The target is a ricin B lectin domain-containing protein from the fungus Rhizopogon, and the chain modelled here may be only one domain of it. Ricin B-type lectin domains are best known for binding sugars.

Target sequence: MSEFPEEKAYYIQNSKETSRIASVYVSKGKPFYAQPKSDNFFQKFNLKYIDKSKGLCIITESITQDSAGLPFVQANAPVLGMQIPQEWTFKQTAIGHYSIGMFSNKIEYVWDLSRQSEDDHKIVIKPNTHQELQSWTFVESNL

The binder is a nanobody, a single antibody domain that reaches its target mainly through three loops, CDR1 to CDR3.

Starting nanobody: EVQLVESGGGVVQPGGSLRLSCVASRITLKNHIVAWYRQTPGNQRDWLATITSSGSTKYADSVKGRFTVSRDNAKNTVYLQMNSLRPEDTALYYCRDVNYNYWGQGTLVTVSS

Residues are numbered sequentially along each chain, so the nanobody's numbers do not follow an antibody scheme. The site on the target is mostly loop: Val26 and Ser27, Asp39 to Phe42, Ser62 to Thr64, Gln83 and Leu143, with Gln65 on a neighboring strand. It mixes greasy side chains (Val26, Phe42, Ile63), an acidic one (Asp39) and exposed backbone that can hydrogen-bond. In the starting model, the nanobody's Tyr37 and Arg96 both hydrogen-bond to the backbone of the target's Ile63, while its Trp47, Thr50 and Val98 lie against that residue's side chain. Lys58 and Asn99 reach the backbone of the target's Asp39 and Leu143, and Asp46 forms a salt bridge with its Lys28. All of this is computed: the structures are models, and each verdict on binding is a prediction drawn from how well the modelled interface rates, not a measurement.

The first variant carries R96K, in CDR3. Predicted affinity falls sharply, and the template stays as it is. In the template, Arg96 hydrogen-bonds to the backbone of the target's Ser62 and Ile63; with lysine, the model no longer places the nanobody reliably. Lysine keeps the positive charge but lacks arginine's broad, multi-pronged head group, which probably matters here.

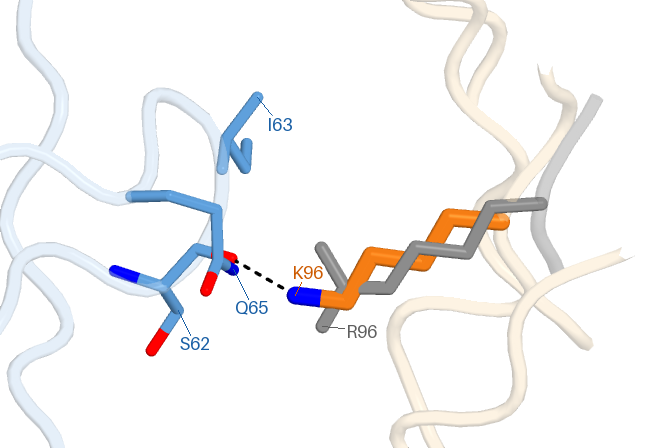
Close-up of R96K, with the old side chain in gray, the new one in orange and the target's Ser62, Ile63 and Gln65 in blue. The close-ups each come from a single predicted structure, whose polar contacts are dashed; some don't hold up in repeat predictions, and the text doesn't count them.

Next comes A35L, in CDR1. This mutation is computed to be strongly unfavorable, so the template is unchanged. Ala35 makes only a light contact with the target's Ile63, and the leucine variant has no dependable placement. A likely reason is size: leucine is much bulkier than alanine, and there may be no room for it.

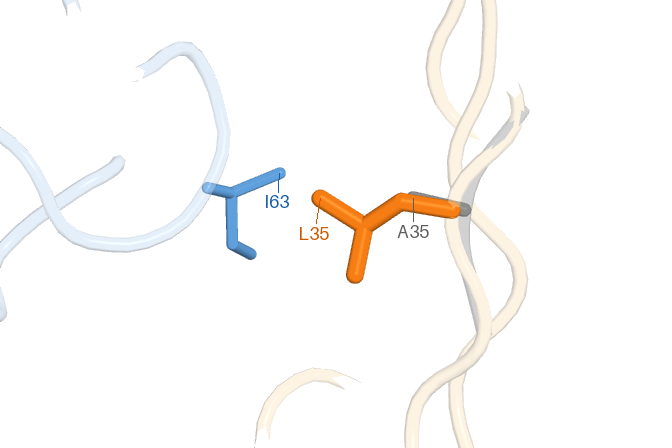
Close-up of A35L laid onto the earlier design's pose, with the target's Ile63 drawn.

The next variant pairs two CDR3 mutations, R96K/N99Y. Predicted affinity again drops by a large margin, and the template holds. Arg96 is bonded to the backbone of Ser62 and Ile63, and Asn99 to the backbone of the target's Leu143; neither contact survives in a trustworthy model. Since R96K alone already fares this badly, the pair says little about tyrosine at position 99.

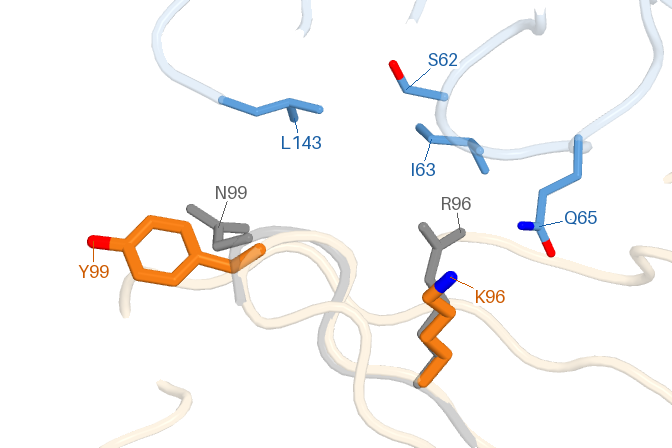
Close-up of R96K/N99Y laid onto the earlier design's pose, with the target's Ser62, Ile63, Gln65 and Leu143 drawn.

R96I puts a purely hydrophobic side chain at the same CDR3 position. The result is a steep fall in predicted affinity, and the template is kept. Isoleucine's side chain cannot hydrogen-bond, so it cannot replace arginine's links to the backbone of Ser62 and Ile63, which plausibly explains why the modelled binding mode becomes uncertain.

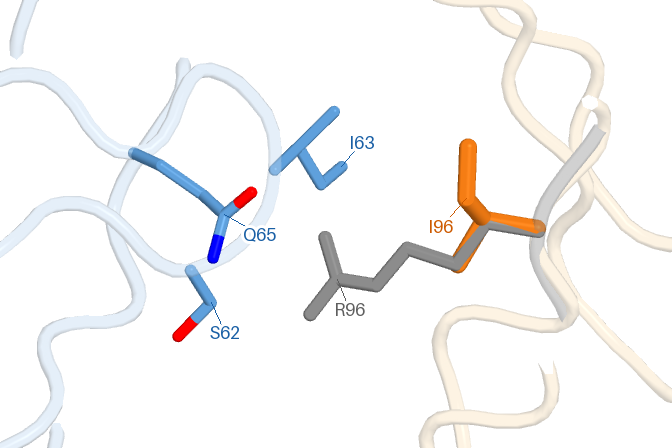
Close-up of R96I laid onto the earlier design's pose, with the target's Ser62, Ile63 and Gln65 drawn.

R96Q tries a polar but uncharged side chain there. It too is computed to be far less favorable than the template, which remains in place. Glutamine can hydrogen-bond, yet the model does not settle on a placement that keeps the contacts with Ser62 and Ile63. Being shorter than arginine and uncharged, it is probably not an adequate stand-in.

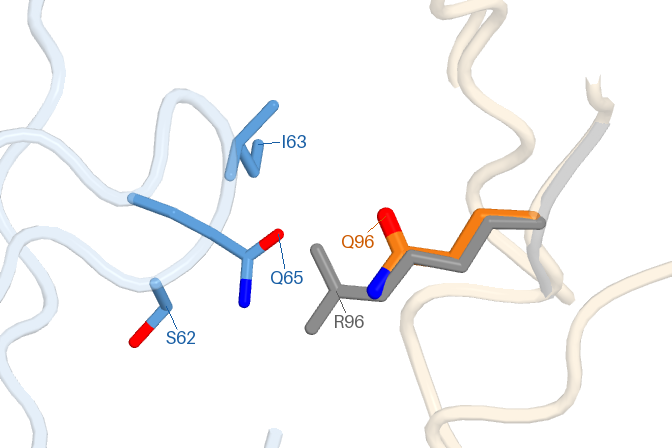
Close-up of R96Q laid onto the earlier design's pose, with the target's Ser62, Ile63 and Gln65 drawn.

The next variant combines I33T in CDR1 with T52Q in CDR2. Predicted affinity rises plainly, and I33T/T52Q becomes the template. Position 33 touches the target's Ile63 only lightly before and after. Residue 52, which had no lasting contact, now grazes the target's Asp39, and the nanobody's unchanged Ser54 gains a hydrogen bond to that same aspartate. More polar contact around Asp39 may help, but the two mutations arrive together and their shares cannot be separated.

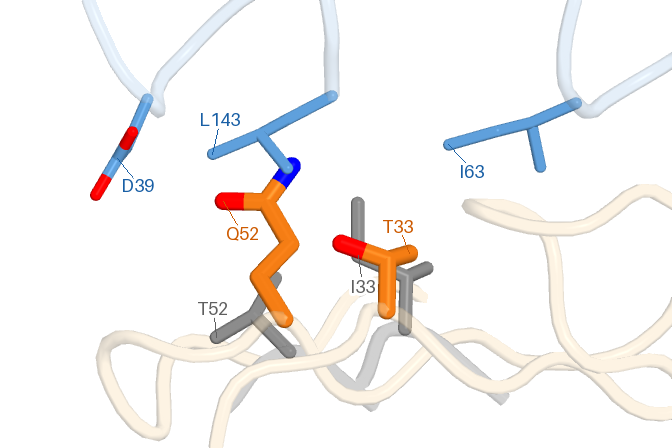
Close-up of I33T/T52Q, with the target's Asp39, Ile63 and Leu143 drawn.

From this new template, T33Q in CDR1 is joined with S56N in CDR2. Predicted affinity falls sharply, so the template stays. Thr33 lightly touches the target's Ile63 and Ser56 rests against its Asp39; with both changed, the modelled interface is no longer reliable. The contacts do not show which mutation is responsible.

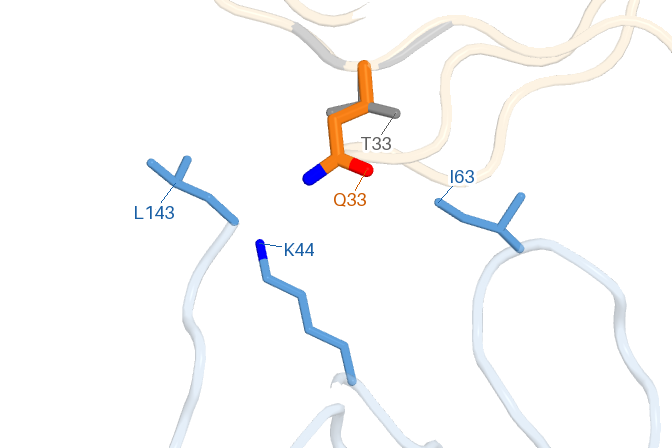
Close-up of T33Q laid onto the earlier design's pose, with the target's Lys44, Ile63 and Leu143 drawn.

T33H is then paired with N99V in CDR3. The combination is computed to be highly unfavorable, and nothing is carried forward. In the current template, Thr33 has its slight contact with Ile63 and Asn99 a similarly slight one with Leu143, and neither is retained with any certainty. Valine does give up asparagine's hydrogen-bonding side chain, but the pairing leaves the cause open.

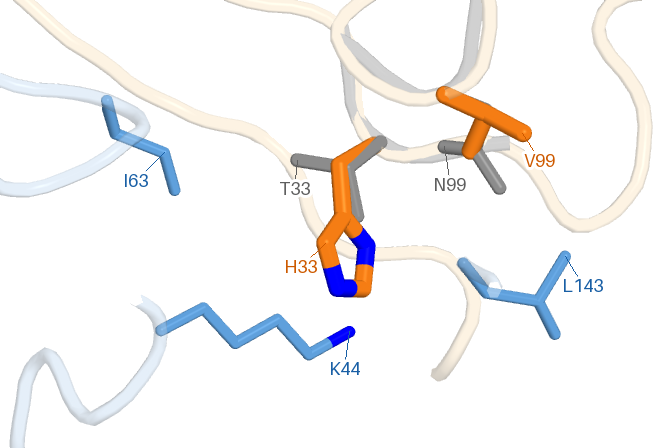
Close-up of T33H/N99V laid onto the earlier design's pose, with the target's Lys44, Ile63 and Leu143 drawn.

S56D changes CDR2 alone. Predicted affinity drops heavily, and the template is retained. Ser56 sits against the target's Asp39, so the mutation brings a second negative charge close to an existing one. Repulsion between the two acids is the likely reason the model loses its grip on the interface.

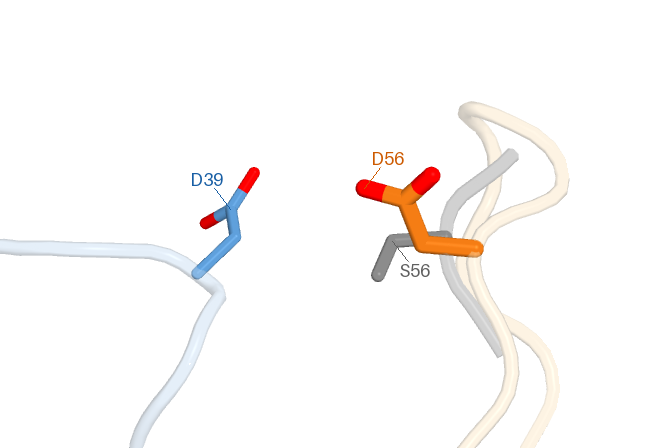
Close-up of S56D, with the target's Asp39 drawn.

T50D, also in CDR2, follows. It is computed to be much worse than the template, which does not change. Thr50 has a light contact with the target's Ile63, and with aspartate in its place no dependable interface is modelled. A charged side chain facing a greasy one would lose favorable contact with water and gain little in return, a probable cause here.

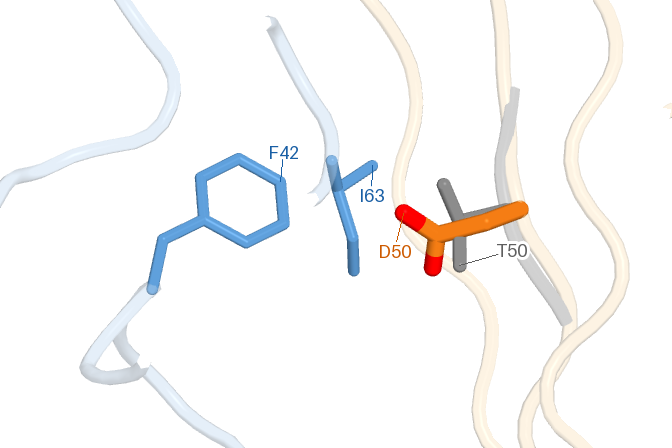
Close-up of T50D laid onto the earlier design's pose, with the target's Phe42 and Ile63 drawn.

V98F enlarges a hydrophobic residue in CDR3. Predicted affinity falls by a wide margin, leaving the template as before. Val98 nestles against the target's Ile63, and the phenylalanine variant has no well-defined placement. Because both side chains are hydrophobic, the added bulk is the more likely problem.

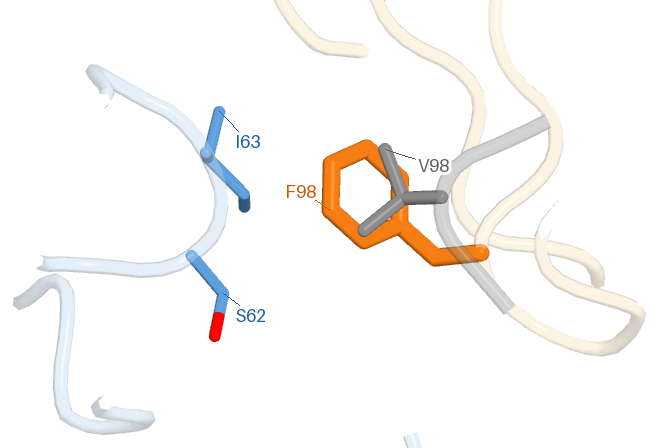
Close-up of V98F, with the target's Ser62 and Ile63 drawn.

T50V returns to CDR2 position 50. Here predicted affinity rises strongly, and T50V joins the template. Where threonine only brushed Ile63, valine lies firmly against both Ile63 and Phe42 of the target. The two side chains are nearly the same size, so the gain probably comes from exchanging a hydroxyl for a methyl group beside hydrophobic neighbors.

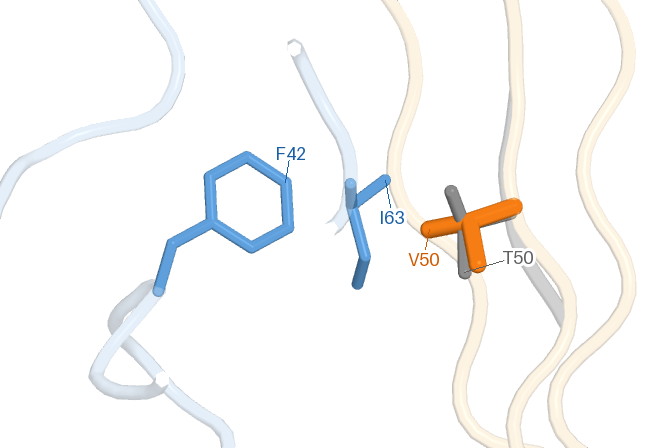
Close-up of T50V, with the target's Phe42 and Ile63 drawn.

R96A trims the CDR3 arginine to a methyl group. Predicted affinity falls, plainly though less drastically than with the earlier changes at this position, which were made on an older template. The present template is kept. Arg96's hydrogen bond to the backbone of Ser62 disappears and alanine makes no lasting contact of its own; the nanobody's Asp61 also loses its hydrogen bond to the target's Ser27. Alanine is simply too short and nonpolar to do arginine's work.

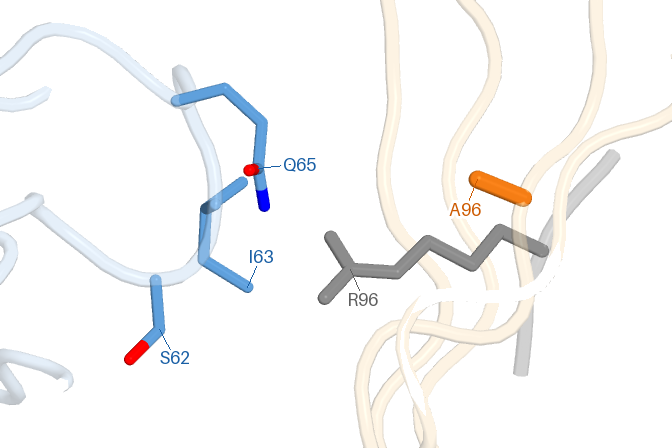
Close-up of R96A, with the target's Ser62, Ile63 and Gln65 drawn.

K58L alters the far end of CDR2. Predicted affinity improves plainly, and K58L is added to the template. Lys58 hydrogen-bonds to the backbone of Asp39 while lying against the target's Val26, Asn40 and Phe42. Leucine gives up that bond but keeps the other three contacts. Meanwhile the nanobody's Gln52 now bonds to the backbone of Asp39, Ser56 to Asp39 and Asn99 to the backbone of Leu143, although Val50 no longer touches Phe42. A hydrophobic side chain probably suits Val26 and Phe42 better than a charged one.

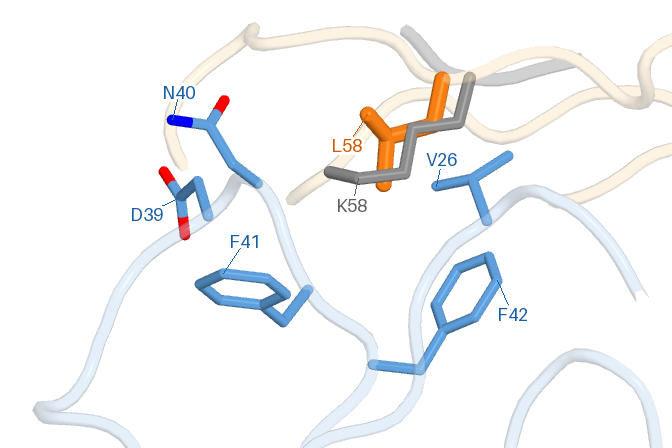
Close-up of K58L, with the target's Val26, Asp39, Asn40, Phe41 and Phe42 drawn.

Y59F removes a hydroxyl from the neighboring CDR2 residue. Predicted affinity is essentially unchanged, and the template stays as it is. Both tyrosine and phenylalanine only skim the target's Val26, so the hydroxyl seems to contribute little to this interface.

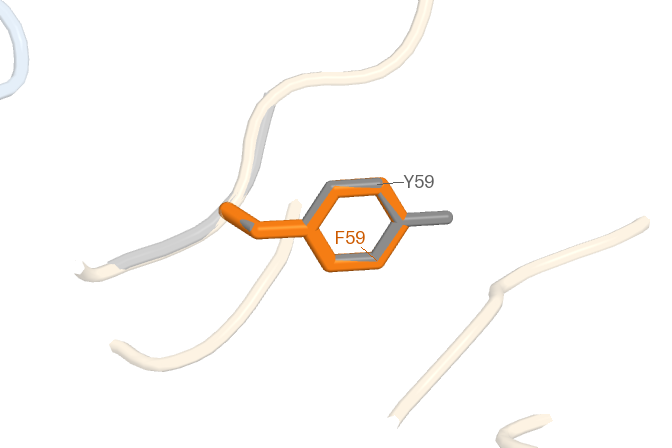
Close-up of Y59F, where no target residue is close enough to be drawn.

The best design is therefore the template carrying I33T, T52Q, T50V and K58L, with a predicted affinity far above that of the starting nanobody.

Final nanobody: EVQLVESGGGVVQPGGSLRLSCVASRITLKNHTVAWYRQTPGNQRDWLAVIQSSGSTLYADSVKGRFTVSRDNAKNTVYLQMNSLRPEDTALYYCRDVNYNYWGQGTLVTVSS

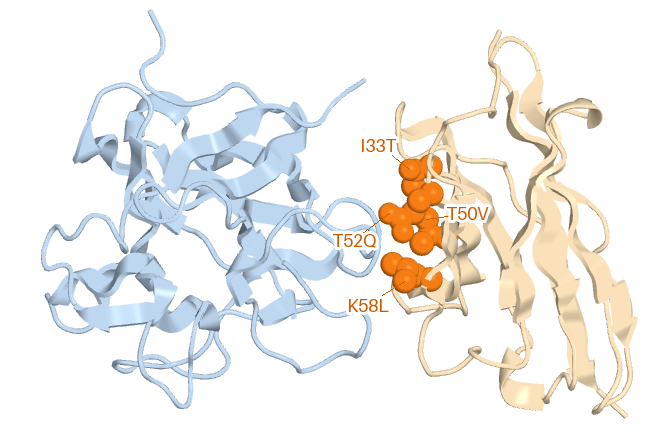
The whole final complex, with the target in pale blue, the nanobody in pale orange and the side chains that differ from the start shown as orange spheres.

Taken together, the predictions favor a binder that surrounds the target's Ile63 with compact hydrophobic side chains and ties down the polar backbone nearby. Position 96 wants arginine: lysine, glutamine, isoleucine and alanine all lower predicted affinity, so neither positive charge nor hydrogen-bonding ability alone seems sufficient. Position 50 wants a small hydrophobic residue, with valine favored over threonine and aspartate strongly disfavored. Valine suits position 98 and alanine position 35; the one larger replacement tried at each is predicted to be costly.

Near Val26 and Phe42, leucine at position 58 is favored over lysine. Around the acidic Asp39, the final model uses neutral polar side chains, Gln52, Ser54 and Ser56, and a further acid at position 56 is best avoided. Some lessons stay tentative. Thr33 and Gln52 entered together, the other residues tried at position 33 were tested only alongside a second mutation, and so were both replacements of Asn99, whose hydrogen bond to the backbone of Leu143 is a reason to keep it. Position 59 appears tolerant, at least of losing its hydroxyl.